A lone phenylalanine, the only aromatic residue at the site, sits among lysines, arginines and aliphatic side chains on the target, the protein component of bacterial ribonuclease P. The binder is a helical miniprotein of 94 residues.

Target sequence: MLPRGNRLTSKRDFERVKQKGTLFNKGSIGLSVYNRGDQKPTRVGIIVSLKVSKKAVDRNKIKRMIRESIRRKLDSFKKGYDIVFLTKTSIIDKDSKSVDGNIANLLERGGLVEK

Starting binder: MSEEEIKKKLEELKEGVDNKDENIFDGTDEVVEGAGKNEELRELALEILENIADKLEKESESEGFFPSSKADQAIFLLNAFEDYAEEAEEEEAQ

Modelled complex:
């Protein structure tokens, strides 16, 4: 699991990212980015719908794959954002290398990583 | 929230979806916070939310990342309880 301070856990805050965030797409992954405008840690939500799989084990495997890619990049994250990763159904067929490359692309385009 | 209050709110979610209640997800952050680490309540929440999310996604016409507001909220809550279950398994494996 990600550190607790980096988890987006509020339904209200999730809805804000959905409604006001900027959406970026790469492959089977979307990333919605909302700038809170503060200096608190960036919070990350990961959503895998039942349309991807009705089996919780499959959805959890996908969430773990995304979570591990994010964990490796956390030290590079800018502060002050709420972000939500979303998936298309085609992600069920993707491997961890493909997913990691897509996440890196989305984080750069979303302005989330420091260089 | 008490266990009884959490169980009541979870049952209200079931009824609210069937009655097409606009505000059925009000107060659910407190439910997740109060029930997420309680195995019995978490398992009840997972069962209820999986059924609700499946129903709402099937009713959705959207093919994009964000199907409908109700479906999105149900999926978010389901995923939140699944994350608590995953964390509990990780702790037991150590």
């Amino acid at each position: 699991m990600l550190p607790r301070g980096n988890r987006l856990t509020s339904k209200r805050d999730f809805e804000r990212v959905k409604q006001k965030g900027t959406l970026f797409n790469k492959g089977s992954i979307g990333l919605s980015v909302y700038n809170r405008g503060d200096q608190k840690p960036t919070r990350v939500g990961i959503i895998v719908s039942l349309k991807v799989s009705k089996k919780a084990v499959d959805r959890n495997k996908i969430k773990r794959m995304i979570r591990e890619s994010i964990r490796r990049k956390l030290d590079s994250f800018k502060k002050g954002y709420d972000i939500v990763f979303l998936t298309k159904t085609s992600i069920i067929d993707k491997d961890s290398k493909s997913v990691d490359g897509n996440i890196a692309n989305l984080l750069e385009r979303g302005g989330l990583v420091e260089k | 929230m008490s266990e009884e209050e959490i169980k009541k709110k979870l049952e209200e979610l079931k009824e609210g979806v069937d009655n097409k209640d606009e505000n059925i997800f009000d107060g659910t952050d407190e439910v997740v916070e109060g029930a997420g680490k309680n195995e019995e309540l978490r398992e009840l929440a997972l069962e209820i939310l999986e059924n609700i999310a499946d129903k709402l996604e099937k009713e959705s016409e959207s093919e994009g990342f964000f199907p409908s507001s109700k479906a999105d909220q149900a999926i978010f809550l389901l995923n939140a309880f699944e994350d608590y279950a995953e964390e509990a398994e990780e702790e037991e494996a150590q």

All structures and outcomes here are computational predictions, and none was measured in a laboratory. Each design is compared with the parent sequence, meaning the best one so far. Substitutions are always in the binder.

## Tryptophans in helices 3 and 4

The binder's A53 only grazes target L50, while its E86 forms a salt bridge with target R64. What follows from A53W/E86W?

The result is a large predicted loss. The model finds no reliable placement for the binder, so there are no new contacts to interpret. Added bulk or the missing acid could be responsible.

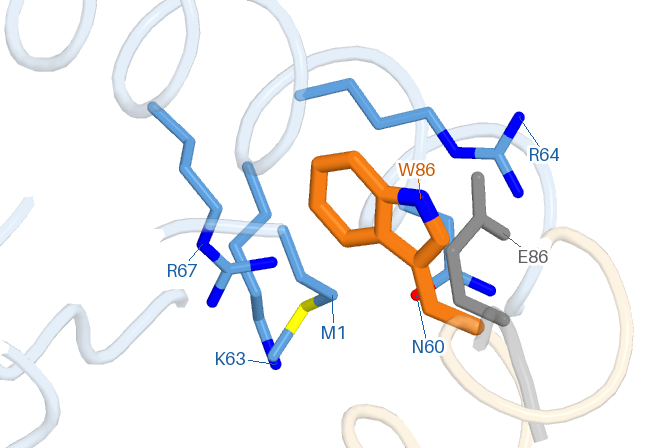
E86W near target M1, R64 and R67, with the old side chain gray, the new one orange and target residues blue. The close-ups each come from a single predicted structure, whose polar contacts are dashed; the text follows the consensus of the predictions, so the two can differ.

## The middle of helix 4

Binder F76 rests on target T9, S10, K11, F14 and I47, and binder N79 hydrogen-bonds to target K63 and the V48 backbone. How does F76W/N79D fare?

It scores below the parent sequence. W76 reaches target L8 and bonds to the T9 backbone, while D79 pairs with K63 but gives up V48. Binder I75 and L78 also lose their packing, suggesting that the helix sits less well.

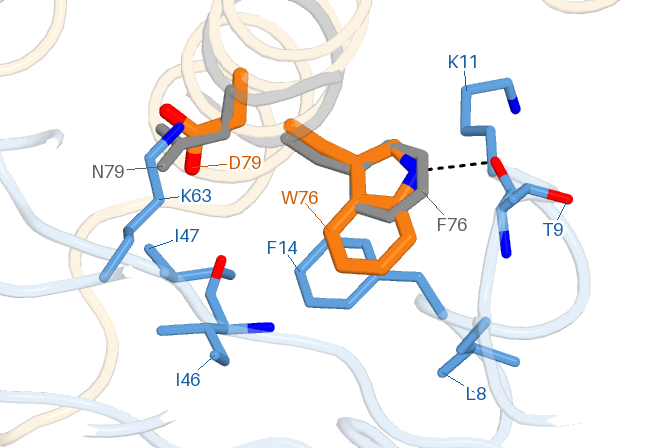
F76W/N79D with target T9, F14, I47 and K63.

## Helices 1 and 2

Binder E11 has no lasting target contact, and binder K37 lies near the similarly charged target R4. What does E11K/K37W do?

The calculation favors it, and it becomes the parent sequence. The new lysine makes no steady contact, and W37 only brushes R4. Relief of charge repulsion is a plausible reason, though the substitutions cannot be judged separately.

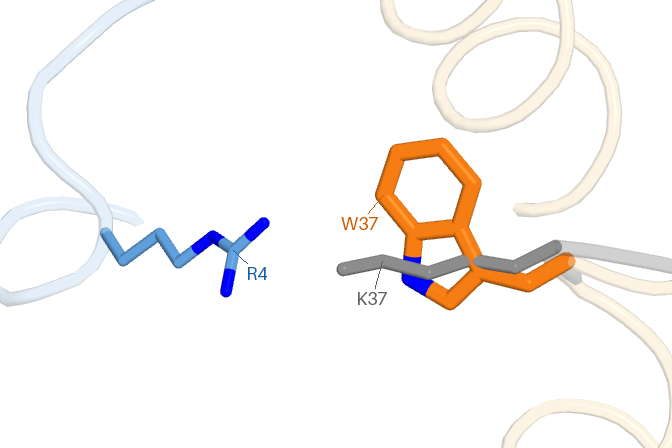
K37W beside target R4.

## An aspartate and a tyrosine

Binder Q73 hydrogen-bonds to target K11 and lies against E15, while binder N79 bonds to target V48 and K63. Where does Q73D/N79Y land?

It is predicted to destabilize the complex. D73 gains a salt bridge with target K18 but places a negative charge near E15. Y79 keeps the V48 backbone bond and loses the bond to K63. Either the repulsion or the larger ring may outweigh the new ion pair.

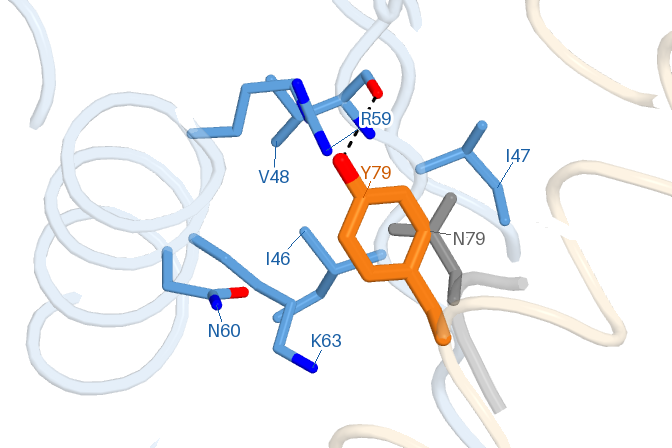
N79Y among target I47, V48 and K63.

## Around the target's phenylalanine

Binder F66 covers target F14, K18 and L86. Binder D72 also touches F14 and forms a salt bridge with K18. What happens with F66N/D72Y?

The prediction is essentially unchanged, and the parent sequence stays. N66 hydrogen-bonds to K18, while Y72 spreads over target F14, E15, K18 and I47. One ring may be compensating for the removal of the other.

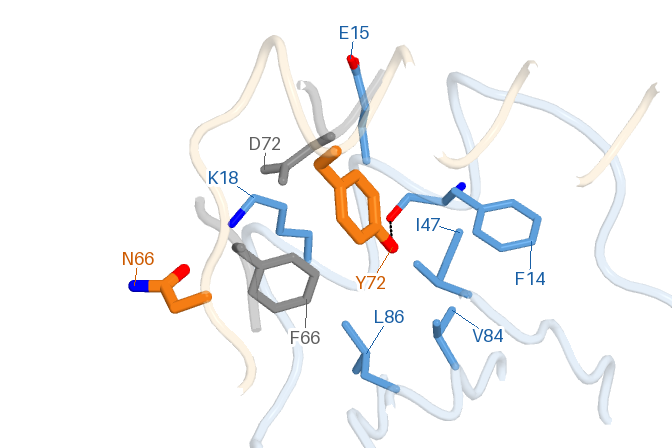
F66N/D72Y around target F14, K18 and L86.

## A hydroxyl and a charge reversal

Binder F76 lies on target T9, S10, K11 and F14, and binder E87 pairs with target R4 and R7. How does F76Y/E87R compare?

The calculation disfavors it. Y76 adds hydrogen bonds to the target backbone from T9 to K11, but R87 replaces the salt bridges with a positive charge near R7. The reversal is a likely cost, although the tyrosine may contribute.

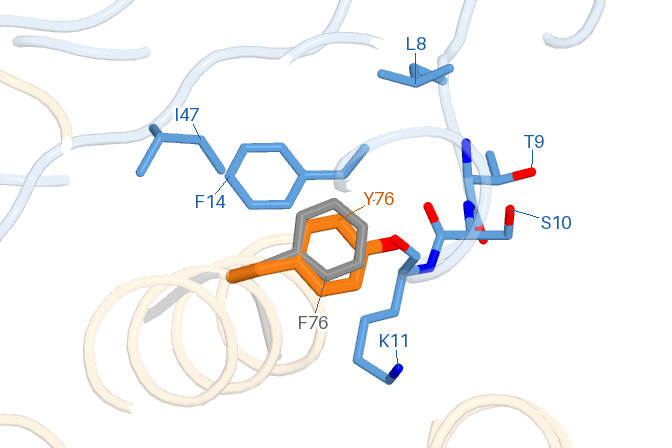
F76Y against target T9, S10, K11 and F14.

## Two positions along helix 4

Binder L78 contacts target L50, and binder E90 hydrogen-bonds to the backbone of target M1. What comes of L78F/E90S?

This design scores below the parent sequence. F78 keeps L50 and extends to target R59, whose salt bridge with binder E50 disappears. S90 makes no lasting contact. The ring may displace a useful ion pair, and the lost bond to M1 could add to the cost.

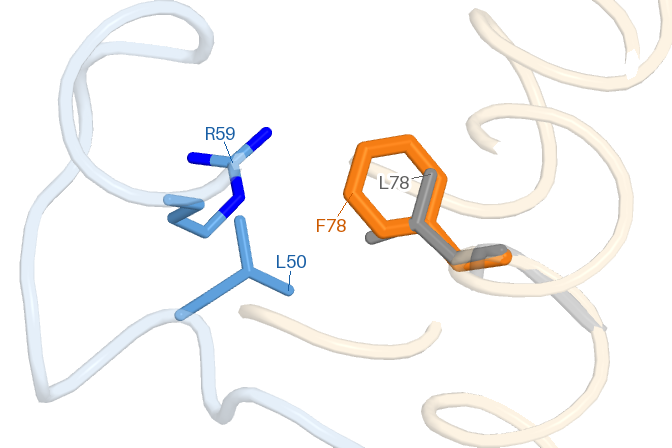
L78F with target L50 and R59.

## A glycine and a valine

Neither E61, in a binder loop, nor A80, in helix 4, touches the target consistently. Does E61G/A80V make a difference?

It brings a predicted gain and becomes the parent sequence. V80 packs against target T9, G61 grazes target K51, and binder N79 engages target K63 more closely. Valine may fill a small gap and glycine may let the loop relax, but neither is tested alone.

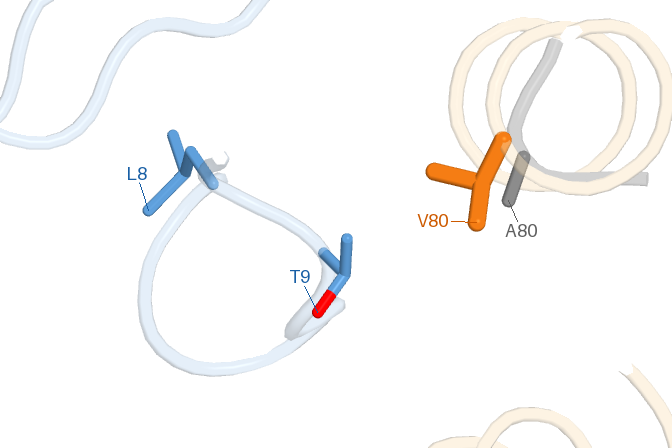
A80V beside target L8 and T9.

## Helix 2 and the long loop

Binder D29 hydrogen-bonds to target S10 and the K11 backbone. Binder F65 nestles among target L23, N25, G30, L86, T87 and K88. What is the effect of D29Y/F65Q?

The design scores far below the parent sequence. Y29 lies along target T9 to K11 without the hydrogen bonds, and Q65 retains only L23. Vacating that partly hydrophobic patch probably hurts, as may losing the aspartate's bonds.

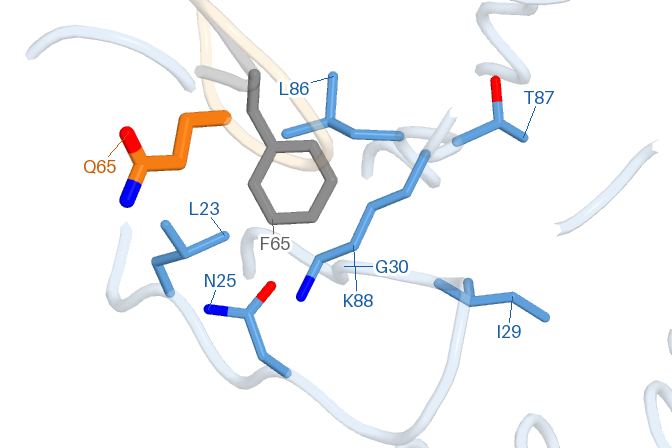
F65Q with target L23, N25, L86 and K88.

## Longer side chains at 57 and 79

Binder E57 hydrogen-bonds to target S49 and the backbone of L50 and K51, while binder N79 bridges target V48 and K63. How does E57R/N79Q turn out?

It is strongly disfavored by the calculation. Q79 preserves most of the asparagine's contacts, losing one hydrogen bond to K63. R57 loses the glutamate's bonds and brings positive charge close to K51. It is the likelier cause, since arginine cannot accept hydrogen bonds from backbone NH groups as a carboxylate can.

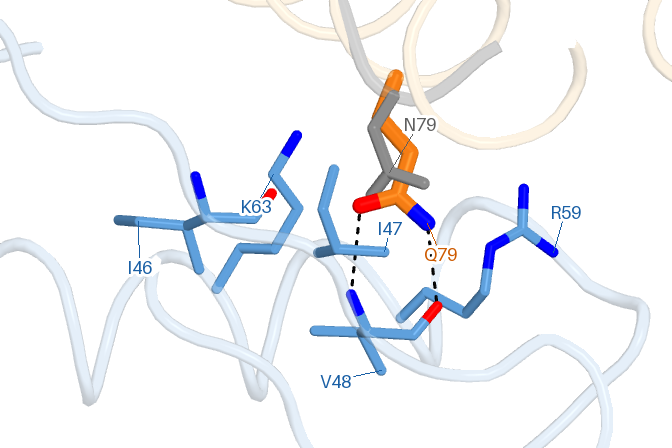
N79Q among target I47, V48 and K63.

## An amide and an isomer

Binder E57 holds the target loop from S49 to K51, and binder L78 leans on L50 in the same loop. What does E57Q/L78I yield?

The predicted loss is large. I78 still touches L50, but Q57 merely rests on K51, without the hydrogen bonds. This suggests that the loop needs the carboxylate itself, although isoleucine's different branching may also matter.

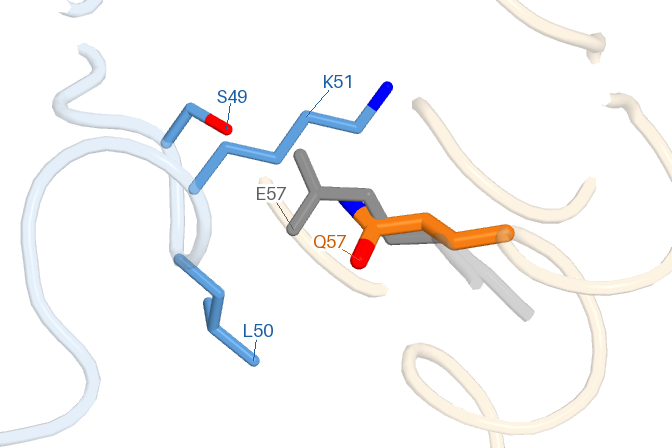
E57Q at target S49, L50 and K51.

## Positions 29 and 57

Binder D29 bonds to target S10 and K11, and binder E57 to target S49, L50 and K51. Where does D29A/E57W leave the design?

It is predicted to destabilize the complex greatly. A29 has no lasting contact, and W57 only packs against K51. A new salt bridge from binder D26 to target K11 does not rescue it. Both acids probably act as hydrogen-bond anchors that packing does not replace.

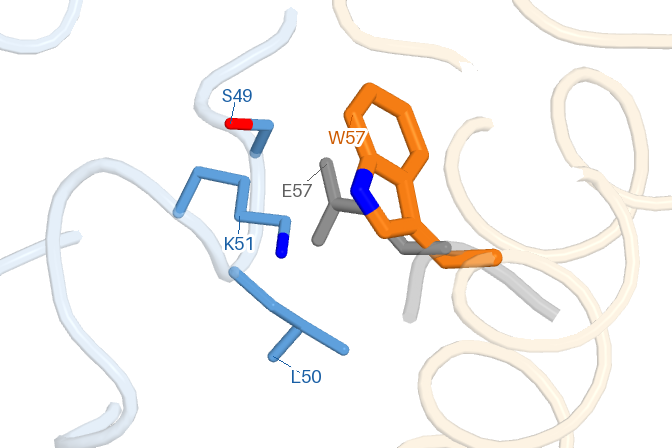
E57W beside target S49, L50 and K51.

## Two rings at the margin

Binder F25 only brushes target K11, and binder Y84 has no steady target contact. What should we expect from F25Q/Y84E?

The result falls far below the parent sequence in the calculation. Q25 makes no lasting contact, E84 grazes target T9, and binder D29 loses its hold on target S10 and K11. The direct contacts explain little, but the rings may support the binder's fold and so position D29.

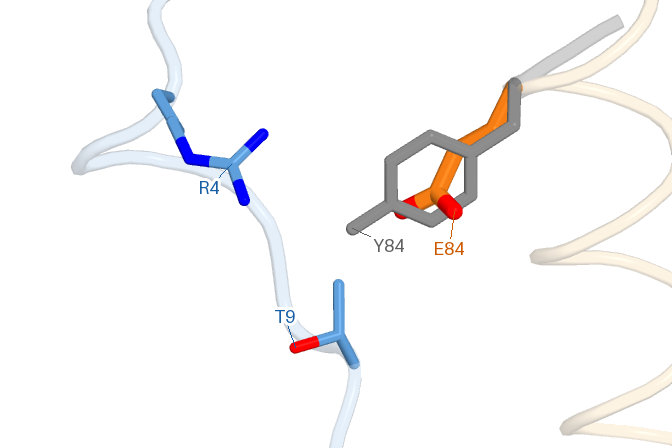
Y84E near target R4 and T9.

## Helix 3 and the following loop

In the parent sequence, binder D54 rests on target L50, and binder S62 makes a backbone hydrogen bond with target K51. How does D54L/S62N perform?

It gives a predicted loss. L54 packs on target L50 and K54, but N62 only skims K51, and binder E57 loses its bond to target S49. The added hydrophobic contact apparently fails to offset weaker hydrogen bonding along this loop.

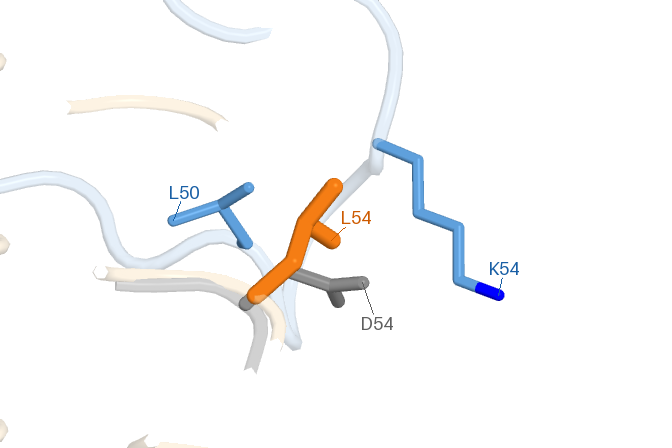
D54L with target L50 and K54.

## Two loop residues

The binder's I24 and P67 both lack steady target contacts. What does I24V/P67M change?

It is predicted to stabilize the complex and becomes the parent sequence. V24 stays out of contact and M67 barely reaches target K51, while binder F65 picks up target I29 and binder F66 picks up target S32. Removing proline may let the neighboring rings settle, though the valine could also contribute.

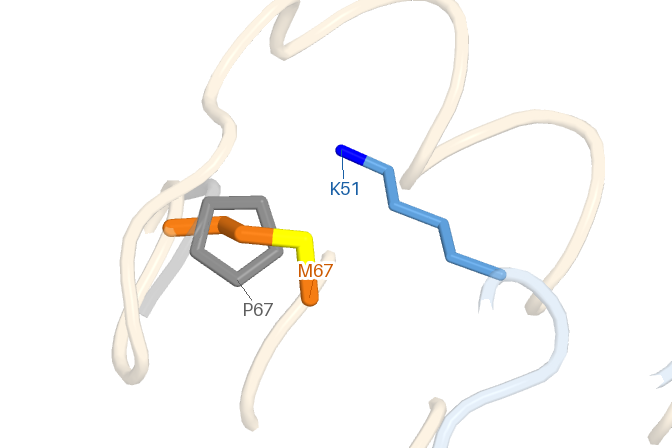
P67M near target K51.

## A methionine and a lysine

Binder F66 now contacts target F14, K18, S32 and L86, and binder E87 pairs with target R4 and R7. How does F66M/E87K compare?

The calculation strongly disfavors it. M66 keeps only K18, and K87 touches target M1 without the salt bridges. Reversing this charge again accompanies a loss. Unlike in F66N/D72Y, no new ring covers F14, which may deepen the cost.

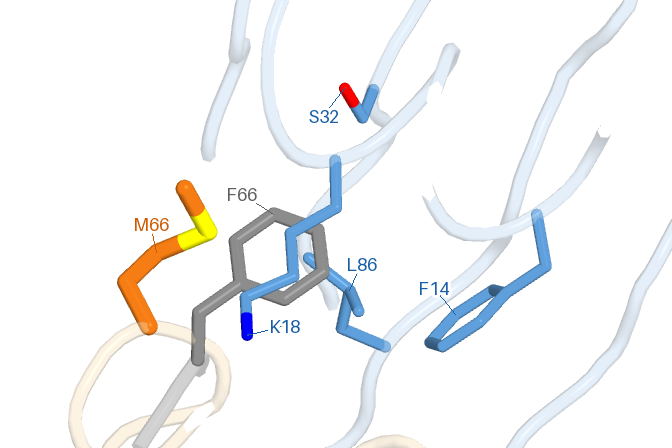
F66M with target F14, K18, S32 and L86.

## What the predictions favor

The best design carries E11K/K37W, E61G/A80V and I24V/P67M. It scores far above the starting binder, with a confidently predicted interface.

Final binder: MSEEEIKKKLKELKEGVDNKDENVFDGTDEVVEGAGWNEELRELALEILENIADKLEKESGSEGFFMSSKADQAIFLLNVFEDYAEEAEEEEAQ

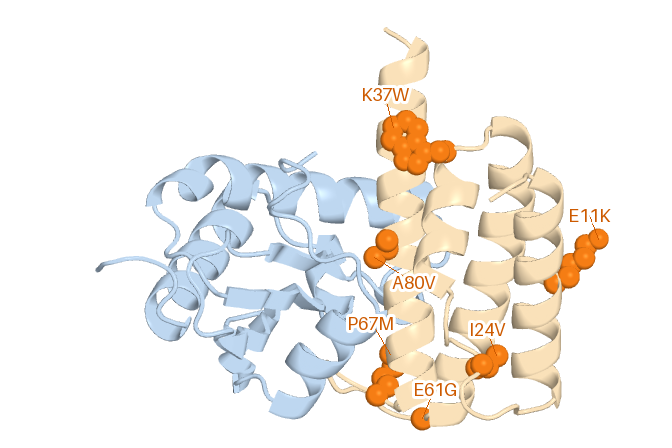
The final complex, with the target pale blue, the binder pale orange and side chains that differ from the start as orange spheres.

The predictions favor aromatic cover on the target's hydrophobic patches: binder F65 among target L23, I29 and L86, and binder F66 and F76 around target F14. A ring at binder position 72 may stand in for F66. Binder L78 sits against target L50, and binder N79 bridges target V48 and K63. Designs that enlarge positions 76, 78 or 79 all score lower.

Carboxylates supply much of the rest. Binder D29 and E57 bond to the target backbone at K11 and K51, and every design replacing either suffers a large predicted loss. Binder E82, D83, E86 and E87 meet the basic surface formed by target R59, K63, R64, R67, R4 and R7.

The predicted gains come from peripheral positions, through changes such as removing a lysine near target R4, adding modest bulk against target T9 and adjusting the binder's loops. Because substitutions come in pairs, each single-residue lesson remains an inference. Taken together, the predictions argue against positive charges at binder positions 57 and 87, against trading backbone-binding acids for bulk, and against stripping out rings such as F25 and Y84 just because they hardly touch the target.